Researcher: How does a binder cover a patch of greasy, aromatic side chains while satisfying the charges and backbone groups scattered among them? That is the problem at this site on a DUF2958 domain-containing protein.

The target sequence: MSDYLSDSSTAGDSSTSWTLRRRNCAACFFMGQLTQQLAALNIPPLHATESTPAEDKTIHARLFALASTATWFIAEFDVEEQVALGFVDLGDPTCAEWGYISVAALESLRWLGVPRVEFDVHFTPIRFTDLK

The starting minibinder, 92 residues long: QSLLERFAQATSPEERRSIIKMLYREEEENAKRNAKTMVEARYPGGKYGEKGGKGSEEKREKLFKNLFRIIREVLREELEIVINIILELQNQ

Modeller: The binder meets it mainly with helices 2 and 3 and the loop between them. Every structure and binding outcome here comes from computation, not measurement. Each candidate is made from, and compared with, the best design so far, called the reference.

Researcher: Is the binder change L67P harmful or helpful?

Modeller: Very harmful, the prediction says. L67 in helix 3 rests against the target's L90, and with proline the binder has no reliable placement. Proline lacks the amide hydrogen a helix needs, so it probably disturbs the helix as well as that contact.

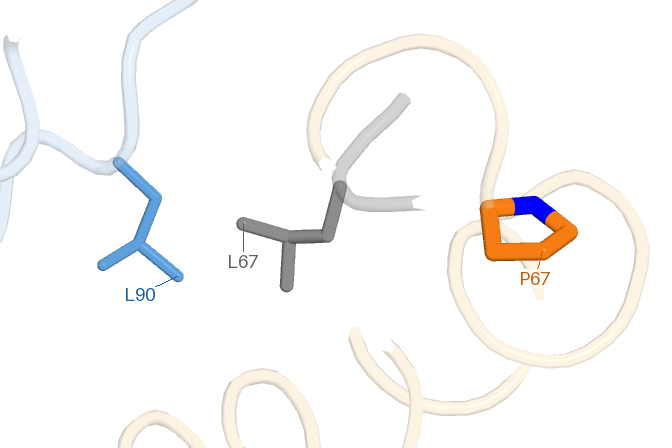
L67P overlaid on the reference pose near target L90, with the old side chain gray, the new one orange and target residues blue. Only one of the repeated predictions is pictured each time, with dashes for its possible hydrogen bonds; the text counts only contacts that most of the models share.

Researcher: Does the E78P candidate still hold onto the target as well as before?

Modeller: No, it is predicted to hold on less well. E78 in helix 3 touches the target's W111 and forms a salt bridge with its R116. Proline keeps only the W111 contact, and binder K59 loses its bridge to target E97. New hydrogen bonds from binder N34 to the target's R116 and R110 backbone apparently don't compensate.

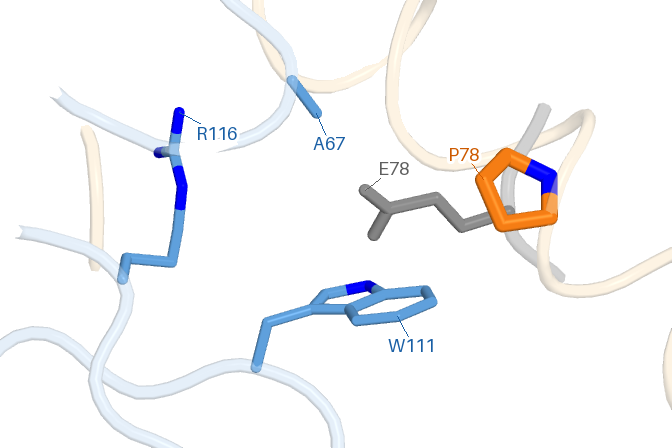
E78P with target A67, W111 and R116.

Researcher: I only have budget for changes that improve binding. Does A41I qualify?

Modeller: It doesn't; predicted binding falls steeply. A41 in helix 2 sits against target L106 and makes a backbone-to-backbone hydrogen bond with target S102. Isoleucine yields no convincing complex, probably because backbones this close leave little room for a branched side chain.

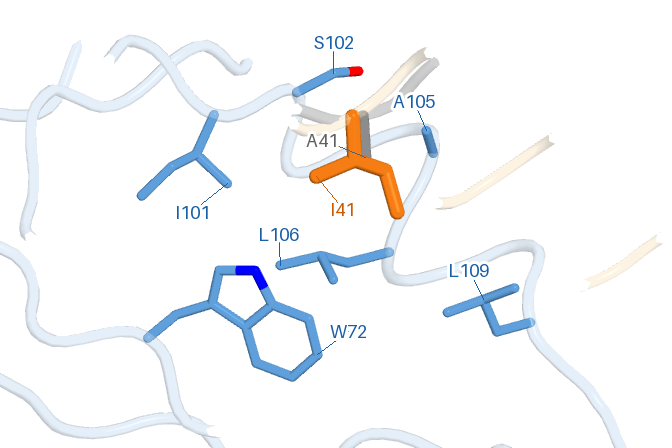
A41I among target W72, I101, S102, A105, L106 and L109.

Researcher: Does Y48A confer improved recognition of the target?

Modeller: No, modelled recognition worsens. From the binder's loop, Y48 lays its ring against the target's L46, V83 and Y100 and hydrogen bonds to its E81. Alanine reaches only Y100, presumably leaving the rest of that patch uncovered. Binder E27 also stops leaning on target W111.

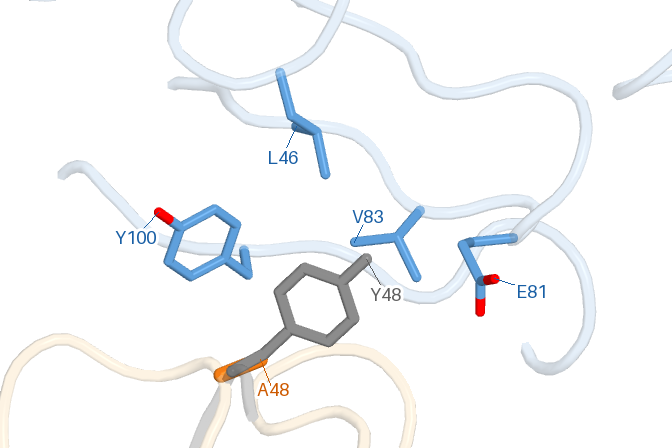
Y48A with target L46, E81, V83 and Y100.

Researcher: Is the A41P candidate worse at binding than the reference?

Modeller: Yes, far worse in the prediction. No dependable pose replaces the one in which alanine meets target S102 and L106. Proline may distort helix 2 there, and together with isoleucine it suggests that this position tolerates neither extra bulk nor an altered backbone.

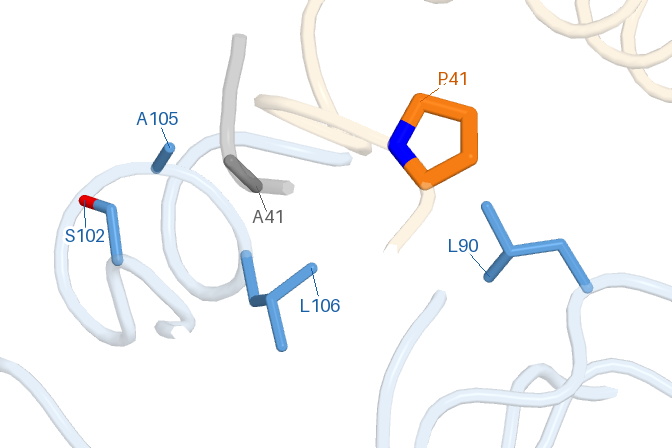
A41P overlaid on the reference pose, with target L90, S102, A105 and L106.

Researcher: Briefly: T37W and binding?

Modeller: Impairs it severely, as computed. T37 in helix 2 nestles against target A105 and L109, whereas the tryptophan candidate cannot be placed with confidence. The large indole probably doesn't fit between the two surfaces.

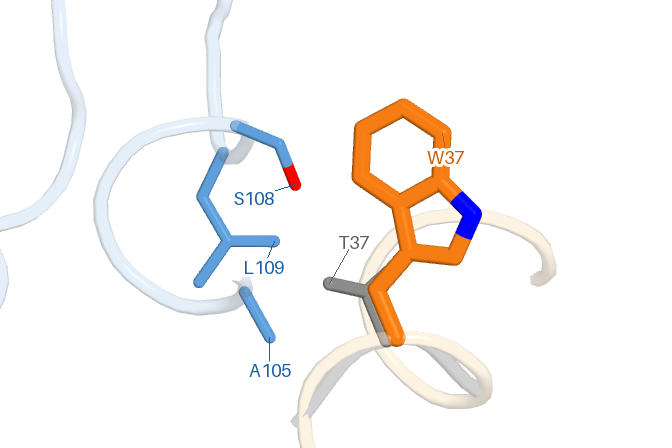
T37W overlaid on the reference pose, with target A105, S108 and L109.

Researcher: Is K47H harmful or helpful?

Modeller: Neither, going by the prediction. K47 in the loop forms a salt bridge with target E81, while histidine finds no lasting partner. The bridge seems dispensable, as ion pairs open to water often are. The starting design remains the reference.

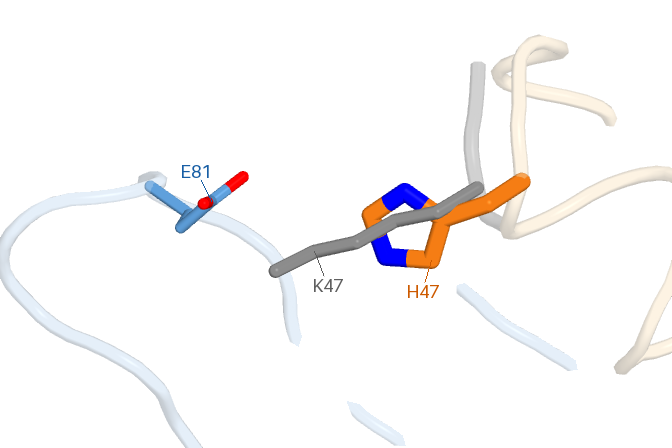
K47H beside target E81.

Researcher: Does the L75Q candidate still hold onto the target as well as before?

Modeller: Yes, and it is predicted to hold even better. Like leucine, glutamine at this helix 3 position lies against target W111. The gain appears in helix 2, where binder N30 and N34 now hydrogen bond to the backbone of target R110. A polar neighbour may help those asparagines settle against the target's loop. L75Q is carried forward into the reference.

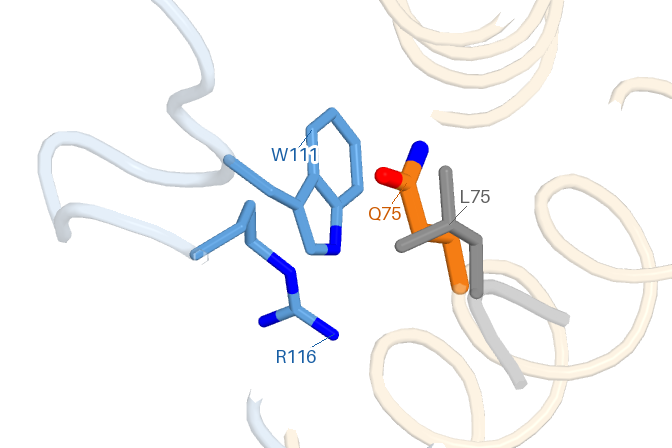
L75Q with target W111 and R116.

Researcher: My budget covers only improvements in binding. Does T37V qualify?

Modeller: It doesn't; expected binding is flat. Valine has nearly threonine's shape and keeps the contacts with target A105 and L109, although binder L4 loses touch with target L112. Shape seems to matter more here than the hydroxyl. The reference keeps threonine.

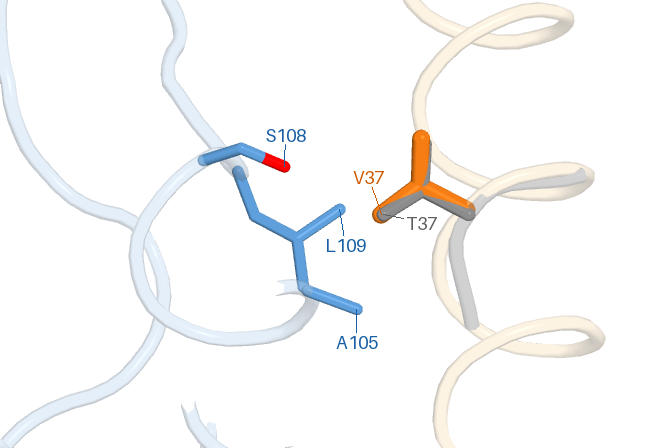
T37V with target A105, S108 and L109.

Researcher: Does L79M confer improved recognition of the target?

Modeller: No; computed recognition is essentially unaffected. L79 in helix 3 leans on target W111, while methionine only grazes W111 and neighbouring L112. A looser hydrophobic contact seems adequate here but offers no advantage, so leucine stays.

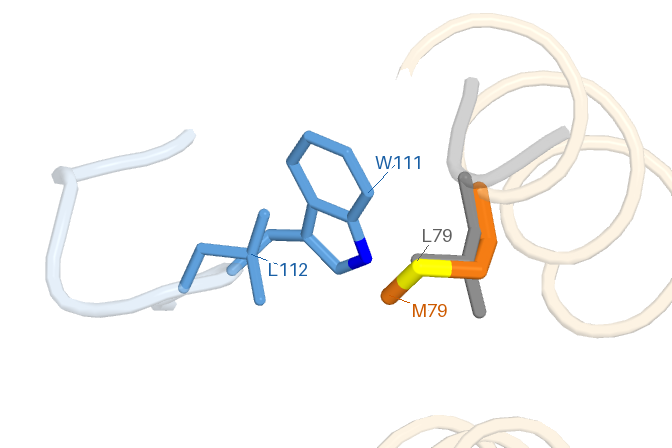
L79M with target W111 and L112.

Researcher: Is the K59Y candidate worse at binding than the reference?

Modeller: No, it's predicted to be better. This helix 3 position trades a salt bridge with target E97 for contact with target C95, while binder Y48 stops resting on target E81. Covering the fairly nonpolar cysteine with a ring may be worth more than the ion pair, especially as binder R42 still pairs with E97. The reference now carries K59Y and L75Q.

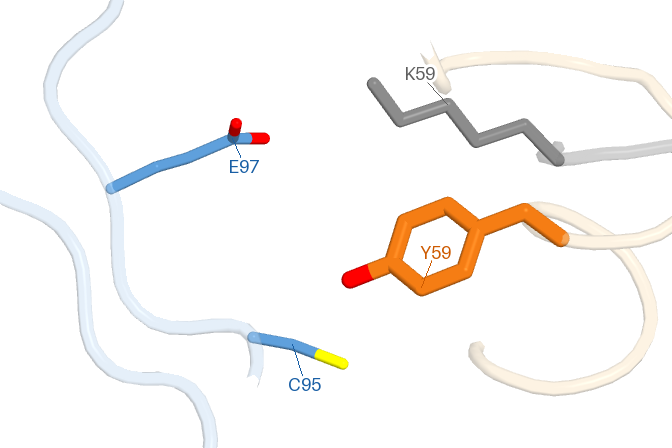
K59Y with target C95 and E97.

Researcher: Briefly: T37S and binding?

Modeller: Impairs it greatly, in the prediction. The binder takes a different pose, and serine has no stable contact in place of threonine's with target A105 and L109. Serine lacks the branching methyl that threonine and valine share. Taken with tryptophan, this suggests a small space that must be filled without being overfilled.

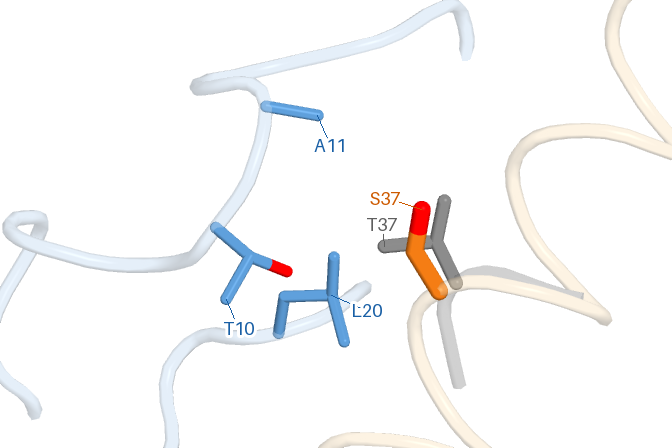
T37S, with the reference binder overlaid on the candidate's pose, and target T10, A11 and L20.

Researcher: Is G45A harmful or helpful?

Modeller: Very harmful, as modelled. G45 in the loop has no persistent contact with the target, yet alanine leaves no trustworthy pose, so contacts don't explain it. Glycine allows backbone angles that other residues resist, and the loop may need them to present binder P44 and Y48.

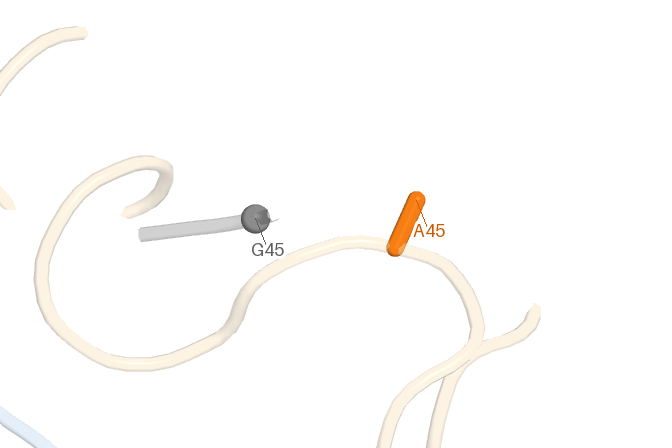
G45A overlaid on the reference pose, with no target residue near enough to draw.

Researcher: Does the I71L candidate still hold onto the target as well as before?

Modeller: No, its predicted hold is weaker. Neither residue at this helix 3 position consistently touches the target. Elsewhere, binder K62 gains contact with target C95, and binder E78 with target W111, which doesn't account for a decline. The different branching may shift the binder's internal packing.

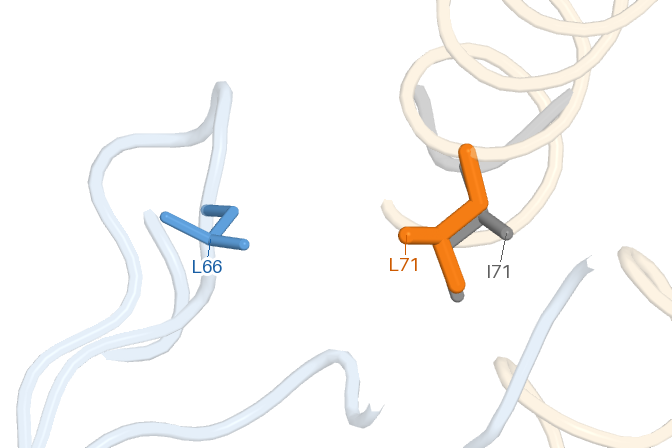
I71L near target L66.

Researcher: With budget only for better binders, does Q75F qualify?

Modeller: It doesn't; computed binding goes down. Phenylalanine keeps the contact with target W111 and the hydrogen bond that this position's backbone makes to it, and also reaches target A67 and R116. But binder N30 and N34 lose their bonds to the target's R110 backbone. Glutamine outperforms both leucine and phenylalanine, so supporting those bonds probably matters more than adding greasy surface.

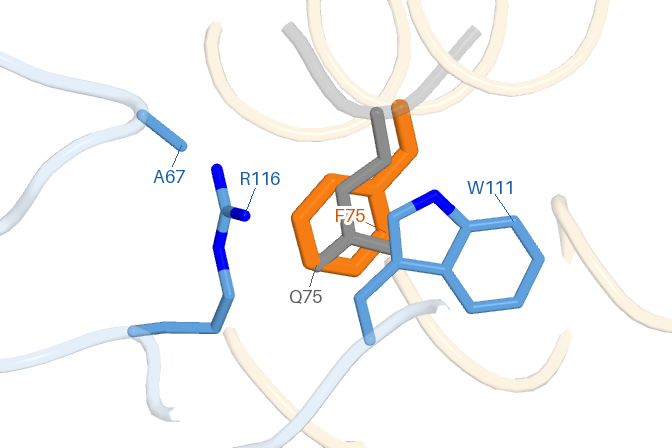
Q75F with target A67, W111 and R116.

Researcher: Does L23F confer improved recognition of the target?

Modeller: No, predicted recognition worsens. Leucine and phenylalanine alike only brush target W111 from helix 2, and binder P44 gains a contact with target S102. These contacts leave the result unexplained, though the ring might crowd the binder's own helices.

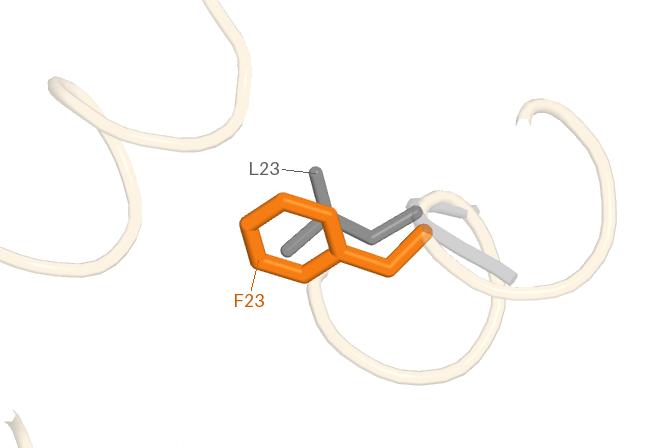
L23F, with no target residue close enough to show.

Researcher: Is the P44V candidate worse at binding than the reference?

Modeller: Yes, much worse, as computed. P44 in the loop sits against target Y100, and with valine no credible bound arrangement emerges. Proline pairs well with aromatic rings and restrains the backbone, so valine may sacrifice both the fit and the loop's shape.

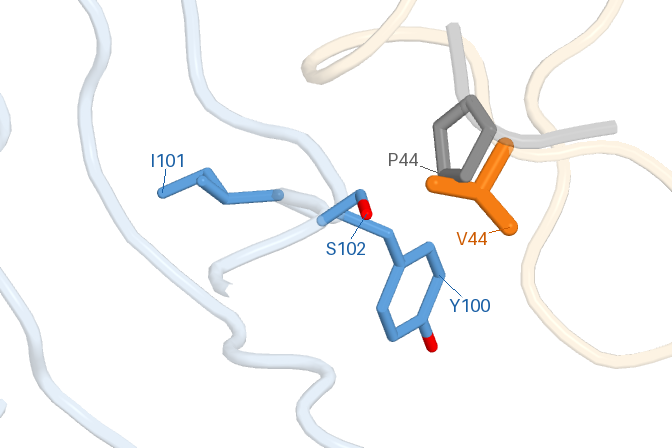
P44V with target Y100, I101 and S102.

Researcher: Which design comes out best overall?

Modeller: The one carrying K59Y and L75Q. It is predicted to bind far better than the starting design, and its interface is modelled with confidence.

Its sequence: QSLLERFAQATSPEERRSIIKMLYREEEENAKRNAKTMVEARYPGGKYGEKGGKGSEEYREKLFKNLFRIIREVQREELEIVINIILELQNQ

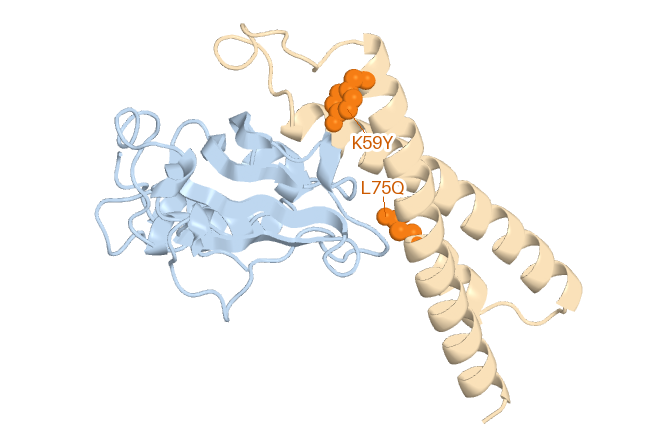
The whole final complex, with the target pale blue, the binder pale orange and the changed side chains, Y59 and Q75, as orange spheres.

Researcher: So what does this target want from a binder?

Modeller: The predictions favor a close fit along helix 2: alanine at binder position 41 against target S102 and L106, and a small branched residue, threonine or valine, at 37 against target A105 and L109. Binder M38 and R42 also sit in the interface, though no candidate tests them. In the binder's loop, the preference is for P44 on target Y100, glycine at 45, and a large ring at 48 spanning target L46, V83 and Y100.

On helix 3, they favor tyrosine at 59 against target C95, leucine at 67 against target L90, and glutamate at 78 near target R116, although the last two are compared only with proline. At 75 they favor polar glutamine beside target W111, with binder N30 and N34 bonding to the target's R110 backbone. Binder positions 47 and 79 appear more forgiving.

They argue against proline in the contacting helices, extra bulk at 37 or 41, trimming 37 or 48, and a greasy residue at 75. Even binder L23, G45 and I71, which have little or no contact with the target, are predicted to do better than the replacements tried.